# Fitting an antibody to the strand face of a cyclophilin-like protein

This site asks a binder to cover exposed leucines and tyrosines while also satisfying the charged and hydrogen-bonding groups scattered among them. It lies across the strands and adjoining loops of a cyclophilin-like domain-containing protein from Sutterellaceae, and the binder is an antibody Fv. All structures here are predictions, and all outcomes are computed from their interfaces rather than measured.

Target: MTDFIRFTAGGRTFKVELADTPAARAFRKVLPAKLPMLELNGNEKYFHFRDRTFPAAPAVHAKAGDVMLYQDDYVVIFYMTPENSPYTYTRIGRVTDTKDLIRALGSGNVDVSWE

Starting Fv: VH: QVQLPESGPRLVKPSETLSLTCSVSGESISSIYAAWTWIRQHPGKGLEWIGNIYYNGITNYSPSLKTRLTISIDTSKNQFYLRLNSATAADTAVYYCARGEVGGGSEDGGGITLDVWGQGTTVTVSS VL: DIVMTQSPLSLPVTPGEPASISCRSSQSVVDNNGFIFLDWYLQKPGQSPQLLIYLASMRASGVPDRFSGSGSGTYFTLKISRVEAEDVGVYYCMQSQHFPPTFGQGTKVEIK

This is the structural model for those sequences.
Amino acid sequence: MTDFIRFTAGGRTFKVELADTPAARAFRKVLPAKLPMLELNGNEKYFHFRDRTFPAAPAVHAKAGDVMLYQDDYVVIFYMTPENSPYTYTRIGRVTDTKDLIRALGSGNVDVSWE
Amino acid sequence: QVQLPESGPRLVKPSETLSLTCSVSGESISSIYAAWTWIRQHPGKGLEWIGNIYYNGITNYSPSLKTRLTISIDTSKNQFYLRLNSATAADTAVYYCARGEVGGGSEDGGGITLDVWGQGTTVTVSS
Amino acid sequence: DIVMTQSPLSLPVTPGEPASISCRSSQSVVDNNGFIFLDWYLQKPGQSPQLLIYLASMRASGVPDRFSGSGSGTYFTLKISRVEAEDVGVYYCMQSQHFPPTFGQGTKVEIK
Repeated sequence: MTDFIRFTAGGRTFKVELADTPAARAFRKVLPAKLPMLELNGNEKYFHFRDRTFPAAPAVHAKAGDVMLYQDDYVVIFYMTPENSPYTYTRIGRVTDTKDLIRALGSGNVDVSWE
Repeated sequence: QVQLPESGPRLVKPSETLSLTCSVSGESISSIYAAWTWIRQHPGKGLEWIGNIYYNGITNYSPSLKTRLTISIDTSKNQFYLRLNSATAADTAVYYCARGEVGGGSEDGGGITLDVWGQGTTVTVSS
Repeated sequence: DIVMTQSPLSLPVTPGEPASISCRSSQSVVDNNGFIFLDWYLQKPGQSPQLLIYLASMRASGVPDRFSGSGSGTYFTLKISRVEAEDVGVYYCMQSQHFPPTFGQGTKVEIK
């Protein structure tokens, strides 16, 4: 019953185990997508959906490897745990094997293909 | 959904301080993804970026205005502010506040897309 | 400051025909990872500017697919495949790769 999606960045593909949340189900429905994801804070790559929203839920703190929803319209890959962050997110999923994740995402902005 | 009405005096005398308020609704001004921005448009002319402020109070100012410019933020009121000291007739313009969405540009204050704009307020500096 | 030069400055159009606006920057507006911080804004008569295109080619919310952006380095183009009457106004390019962000001088699009 475990449901998965994937993303490819830097020539590497990562498997994401979907959370059992309405956000995760809604995000899957917009795939496949190629998203220009922007670097922030040395711990995340994000994409802001300006034309749609996703169901937000009770929010939790992010950890490295998480794929999260901020508010109702930002999809975020965390590649480092944000230390002492007051911000909380809705779960979308988690990268199952984070080996090479930081290197594949690279420094700065990155195009990420989701399927 | 996000709205950015500008308010403040429409007529300012030379040498006085031009002061404007941008009231943010539909989003918390404390968003880490936003740089709250001021832009102006002189009569019959194009757009000029003035400066911005982040939720934590960090500011970036246009070099041409930096010595007279203060941008401040009040997160409890969900507002940010423009003060331009020593106003002259050259400061007559329509002033806009805007939401800048940050991205990883190569310089401080870069990588900004102005994705929501206020309706603008005309300020006239005249004796 | 980076100078953004638009051409033409005035563009009379006939509805149904294509239109094209160019924007040239005095330096590259591409970051180290190939991201292009070049945006297009439309200011319709009597309105504030609105975002049309960001990252050179991404359409903003609600922007029809007749608008497309392209280019890289120092030369960028906004195209309207079939102009409609509602497309009149002043089009501005803006770069934000280099501080401070700077706008082109604008291209006024109007019906012949």

Numbering is sequential along each chain. Initially, heavy-chain Y33 lies among the target's tyrosines, heavy-chain E101 and D115 pair with target R50, and light-chain F35 covers target P36 and L38. Each design is made from, and compared with, the incumbent, meaning the best so far.

## Light-chain F35->L and S61->N

Light-chain F35->L with S61->N is computed to be strongly unfavorable. In the incumbent, F35 in CDR-L1 spans target P36, L38 and N109 through D111, while S61 in CDR-L2 hydrogen-bonds to the backbone of target R50. The design has no reliable pose. Leucine may cover too little surface, though either substitution could be responsible.

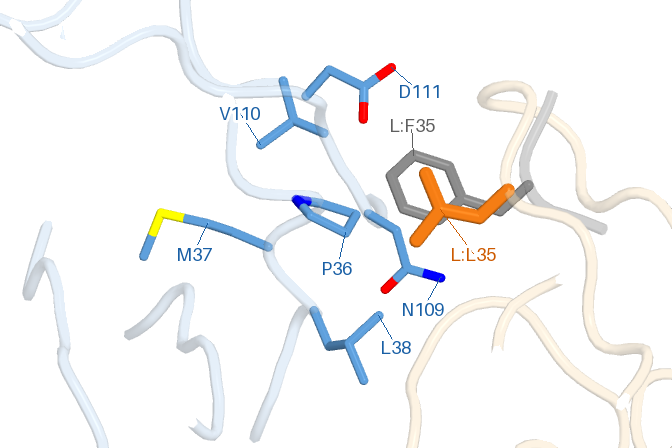
Light-chain F35->L by target P36, L38 and V110, with the old side chain gray, the new orange and the target blue. Here and below, any dashes link polar atoms that lie close in one sampled model; a bond that most other predictions lack is treated as absent in the text.

## Heavy-chain E27->D and light-chain S61->R

Heavy-chain E27->D plus light-chain S61->R is computed to be neutral, so the incumbent stays. D27 in CDR-H1 turns a glancing contact with target Q71 into a hydrogen bond. R61 bonds to the backbone of target F49 and R50 and forms a salt bridge with D73. Heavy-chain R99, however, loses its bond to target Y74, perhaps offsetting these gains.

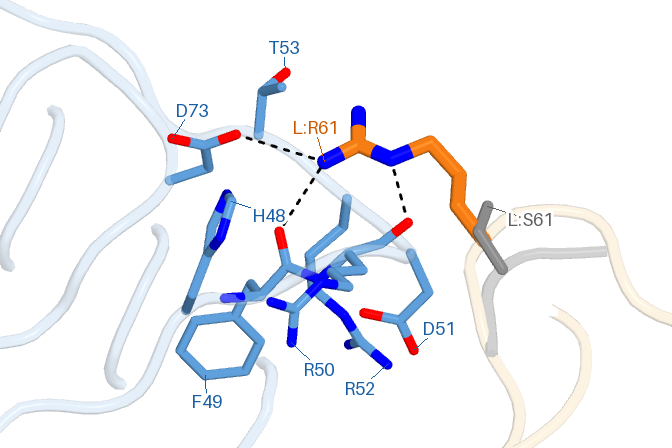
Light-chain S61->R with target F49, R50, D51 and D73.

## Heavy-chain I58->G and light-chain P101->I

Combining heavy-chain I58->G with light-chain P101->I makes essentially no computed difference, and neither is kept. These positions, in CDR-H2 and CDR-L3, have no persistent target contact before or after.

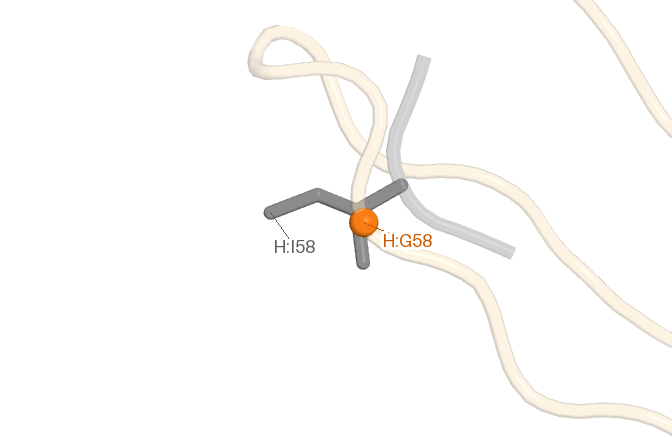
Heavy-chain I58->G, with no target residue near enough to draw.

## Heavy-chain S30->T and D115->N

The computed effect of heavy-chain S30->T and D115->N is unfavorable, and the pose becomes uncertain. S30 bonds to target Y87 through its backbone, which threonine could also do. Asparagine cannot reproduce the salt bridge from D115 in CDR-H3 to target R50, so lost charge is the likelier cause.

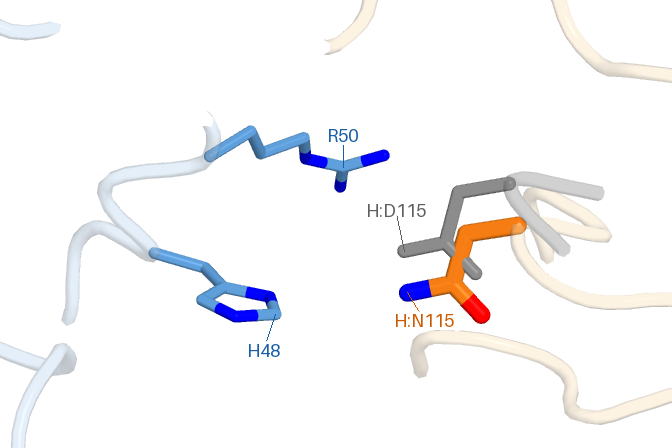
Heavy-chain D115->N beside target H48 and R50.

## Heavy-chain G103->Y and T113->R

Heavy-chain G103->Y and T113->R together are computed to be very unfavorable. Both original CDR-H3 residues only graze the target, G103 at L38 and Y46, and T113 at R50. A new arginine might repel R50, but with no dependable pose that remains a guess.

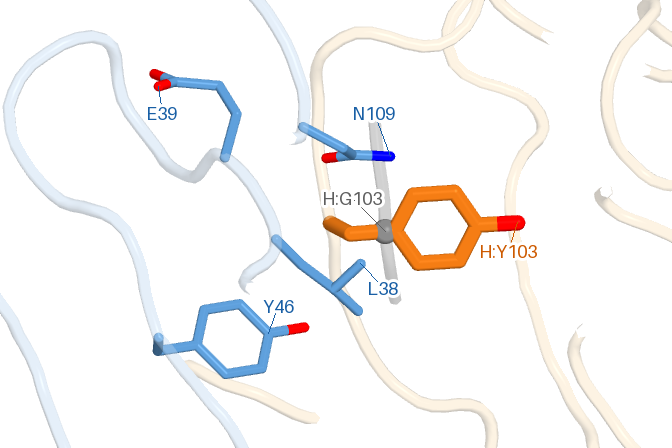
Heavy-chain G103->Y near target L38, E39 and Y46.

## Heavy-chain Y33->F and Y55->R

With heavy-chain Y33->F and Y55->R, the design is computed to be strongly unfavorable. Y33 in CDR-H1 nestles among target L40, Y46, Y70 and Y74 and hydrogen-bonds to E44, whereas Y55 in CDR-H2 just brushes target Y87. Phenylalanine lacks the hydroxyl to offer E44, though the unsettled pose leaves each substitution's share unknown.

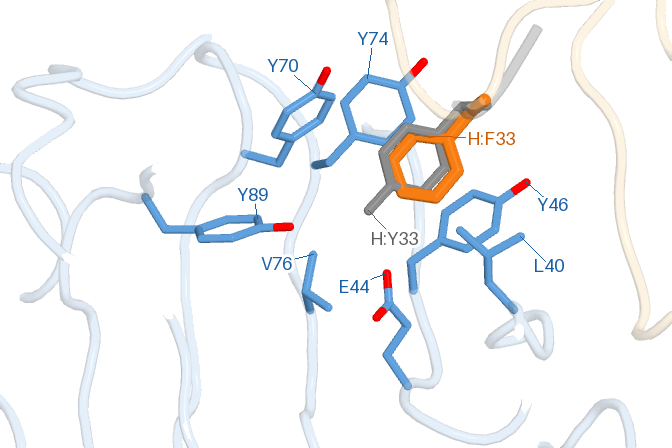
Heavy-chain Y33->F among target L40, E44, Y46 and Y70.

## Heavy-chain Y33->N and E101->Q

Pairing heavy-chain Y33->N with E101->Q is computed to be highly unfavorable, and no trustworthy pose emerges. E101 in CDR-H3 hydrogen-bonds to target H48 and Y74 and pairs with R50. Glutamine removes that charge while asparagine removes the ring at position 33, and both losses plausibly hurt.

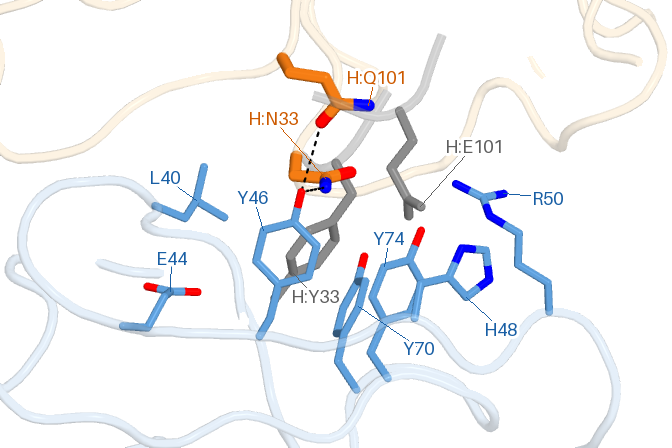
Heavy-chain Y33->N and E101->Q with target E44, Y46, H48, R50 and Y74.

## Light-chain F35->K and Y54->L

Light-chain F35->K with Y54->L has a large unfavorable computed effect. Lysine would bring charge onto target P36 and L38, and leucine removes the framework ring lying against target R50. The new contacts cannot be reliably placed, but both F35 replacements are consistent with a preference for an aromatic face.

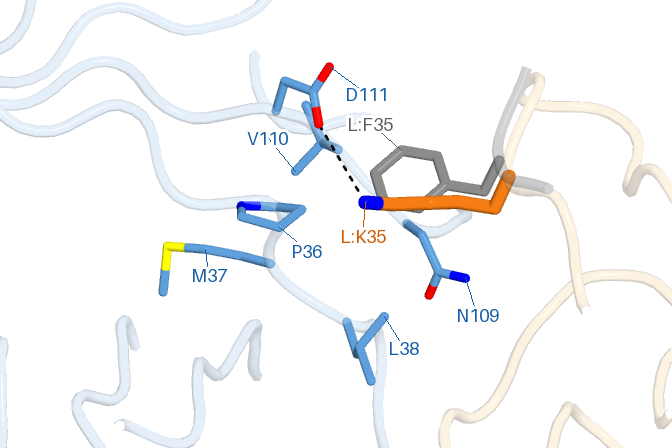
Light-chain F35->K against target P36, L38 and D111.

## Heavy-chain E101->L and light-chain S61->K

Heavy-chain E101->L alongside light-chain S61->K is computed to be strongly unfavorable, leaving the pose undefined. Leucine can replace neither the hydrogen bonds to target H48 and Y74 nor the salt bridge to R50. Since an earlier design tolerates arginine at light-chain 61, suspicion falls mainly on the missing carboxylate.

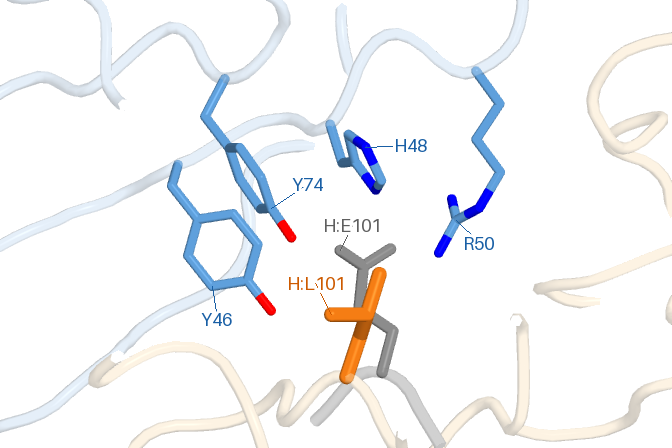
Heavy-chain E101->L beside target Y46, H48, R50 and Y74.

## Light-chain Y54->Q and L55->F

The design carrying light-chain Y54->Q and L55->F is computed to be unfavorable. Q54 trades packing against target R50 for a hydrogen bond, and F55 in CDR-L2 reaches target L38 as well as P36. Meanwhile light-chain D31 loses its bond to target N109. The new contacts apparently do not repay the losses.

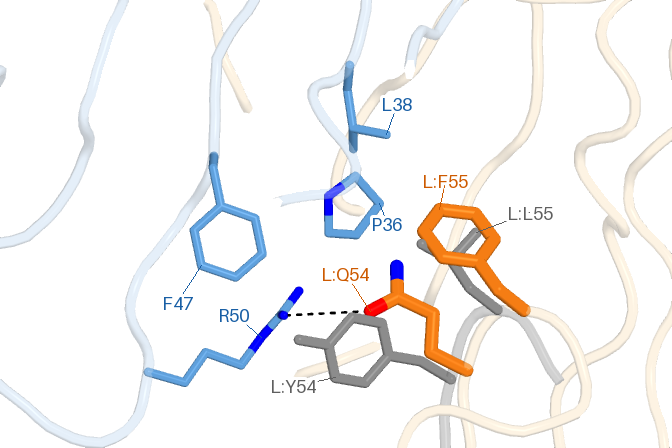
Light-chain L55->F and Y54->Q with target P36, L38, F47 and R50.

## Heavy-chain S31->V and light-chain Y54->Q

Heavy-chain S31->V with light-chain Y54->Q is computed to be very unfavorable, with no clear pose. S31 in CDR-H1 only skims target Y70, and the ring against target R50 is again removed. Every design lacking that ring fares poorly, although none isolates it.

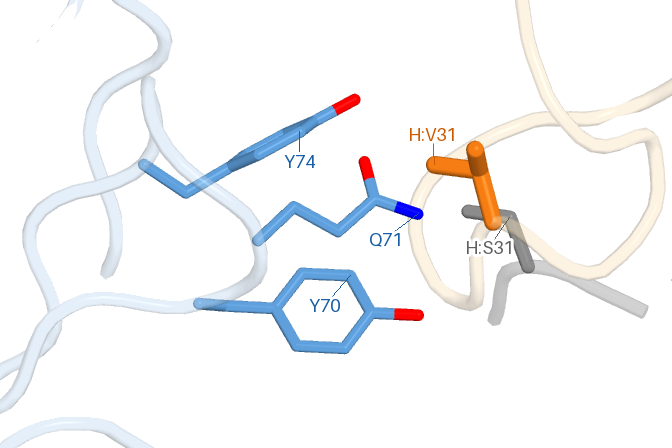
Heavy-chain S31->V near target Y70, Q71 and Y74.

## Heavy-chain Y33->F and Y55->W

For heavy-chain Y33->F and Y55->W, the computed result is unfavorable. The hydroxyl facing target E44 is again missing, and the pose is doubtful. The penalty is smaller than with arginine at 55, suggesting that an aromatic residue better suits the neighborhood of target Y87.

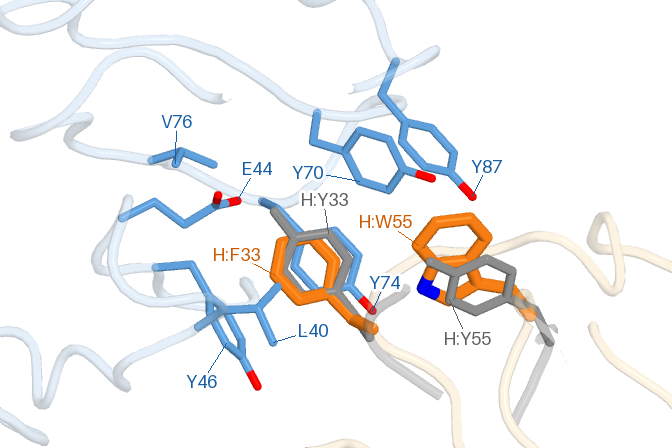
Heavy-chain Y33->F and Y55->W with target E44, Y46, Y70 and Y87.

## Heavy-chain Y33->I and light-chain F37->G

Heavy-chain Y33->I plus light-chain F37->G is computed to be strongly unfavorable. Isoleucine offers neither a ring for the target's tyrosines nor a donor for E44. F37 in CDR-L1 hardly reaches target N109, although glycine could loosen its loop. No credible pose is available to distinguish these explanations.

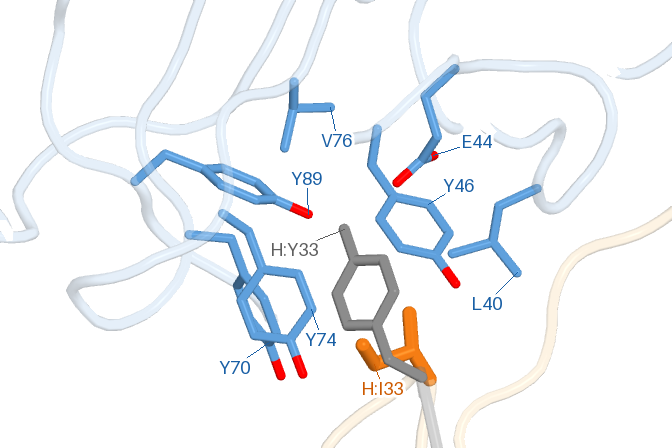
Heavy-chain Y33->I among target E44, Y46, Y70 and Y74.

## Heavy-chain I32->Y and E101->D

Heavy-chain I32->Y with E101->D is computed to be strongly favorable, and this design becomes the incumbent. Y32 in CDR-H1 keeps isoleucine's packing against target L40 and Y87, adds hydrogen bonds to N41 and E44, and engages Y70 through packing and a backbone bond. The shorter D101 gives up target Y46 but retains H48, Y74 and the R50 salt bridge.

Nearby, heavy-chain S31 gains a bond to target Q71, and heavy-chain Y55 and V102 settle against target Y87 and L40, while light-chain S61 stops packing against R50. Tyrosine's ring and hydroxyl seem well matched to this mixed surface, but the credit belongs to the pair.

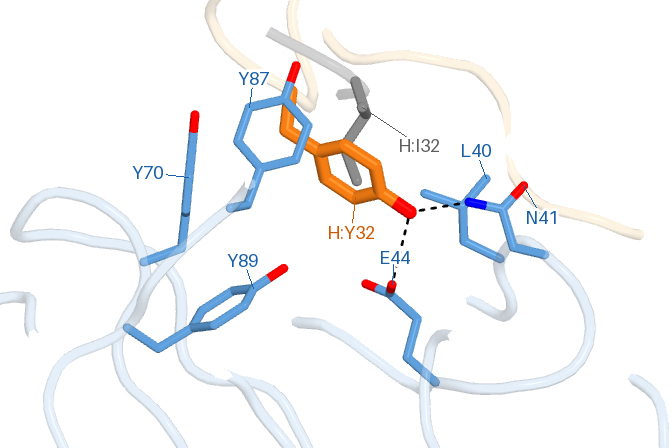
Heavy-chain I32->Y with target L40, N41, E44, Y70 and Y87.

## Heavy-chain A35->S and V102->R

Adding heavy-chain A35->S and V102->R is computed to be favorable, and both are carried forward. R102 in CDR-H3 preserves valine's packing against target L40 and its backbone bond to Y46, and now reaches N41 with a hydrogen bond. Heavy-chain Y33 gains contact with target V76 and Y89, including a bond to the latter, while heavy-chain G105 loses a backbone bond to target E39. Position 35 makes no lasting contact either way, though it could act indirectly.

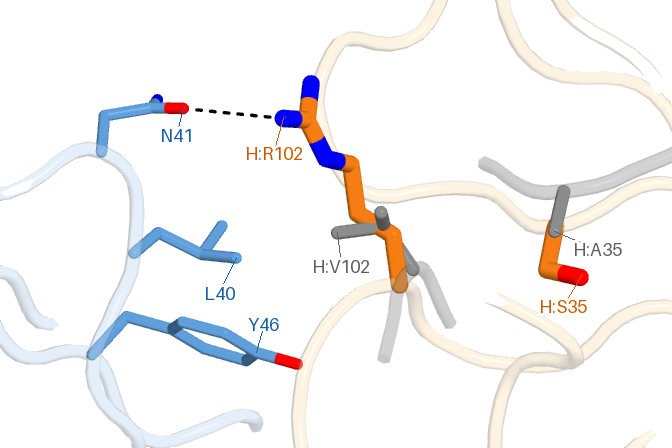
Heavy-chain V102->R and A35->S with target L40, N41 and Y46.

## Heavy-chain Y32->I and light-chain D31->N

The computed effect of heavy-chain Y32->I with light-chain D31->N is strongly unfavorable, so the incumbent stands. Isoleucine still touches target L40, Y70 and Y87, but the bonds to N41 and Y70 disappear, as does the bond from light-chain 31 to target N109. Heavy-chain S31 and D101 also lose bonds to target Q71 and Y74. Packing alone appears insufficient here.

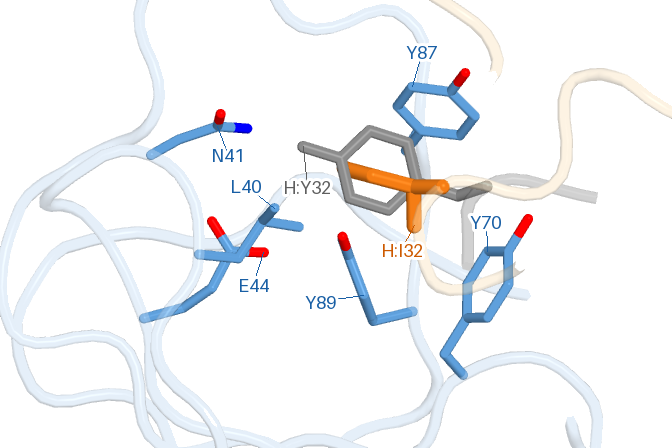
Heavy-chain Y32->I beside target L40, N41, Y70 and Y87.

## Heavy-chain S31->N and G103->R

Heavy-chain S31->N and G103->R are computed to be favorable together, and both are kept. N31 bonds to target Y74 in place of Q71, while R103 only grazes target E39 and L40. Heavy-chain G104 gains a backbone bond to E39, heavy-chain I112 meets target L38, and light-chain S61 again rests against target R50. Heavy-chain R99 and D101 lose their bonds to Y74, and R102 its bond to target N41. CDR-H3 may be reseating, but these exchanges do not clearly explain the gain.

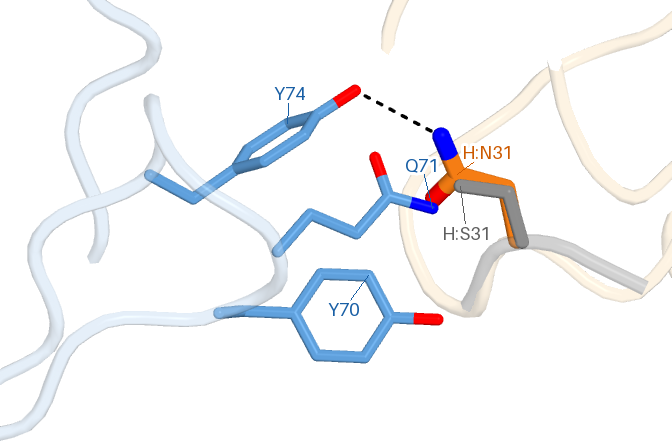
Heavy-chain S31->N near target Y70, Q71 and Y74.

## The resulting Fv

The best design carries heavy-chain S31->N, I32->Y, A35->S, E101->D, V102->R and G103->R. It is computed to be far more favorable than the start, with a confidently predicted interface.

Final Fv: VH: QVQLPESGPRLVKPSETLSLTCSVSGESISNYYASWTWIRQHPGKGLEWIGNIYYNGITNYSPSLKTRLTISIDTSKNQFYLRLNSATAADTAVYYCARGDRRGGSEDGGGITLDVWGQGTTVTVSS VL: DIVMTQSPLSLPVTPGEPASISCRSSQSVVDNNGFIFLDWYLQKPGQSPQLLIYLASMRASGVPDRFSGSGSGTYFTLKISRVEAEDVGVYYCMQSQHFPPTFGQGTKVEIK

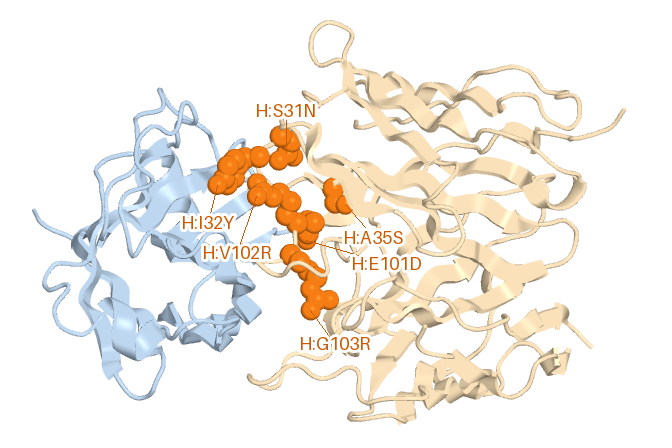
The whole final complex, target pale blue and binder pale orange, with side chains that differ from the start as orange spheres.

## What this target wants

The predictions favor tyrosines at heavy-chain 32 and 33, with rings against target L40 and the surrounding tyrosines, and hydrogen bonds to N41, E44 and Y89. Around target R50 they favor carboxylates at heavy-chain 101 and 115, both aspartate in the best design, and a ring at light-chain 54. Phenylalanine at light-chain 35 covers target P36 and L38, with light-chain D31 bonding to N109 alongside. Asparagine at heavy-chain 31 and arginines at 102 and 103 also belong to favored designs.

Because substitutions come in pairs, these individual preferences are inferences. The predictions argue against stripping the central rings, neutralizing the acids facing R50, or assuming that extra contacts at the rim will improve a design.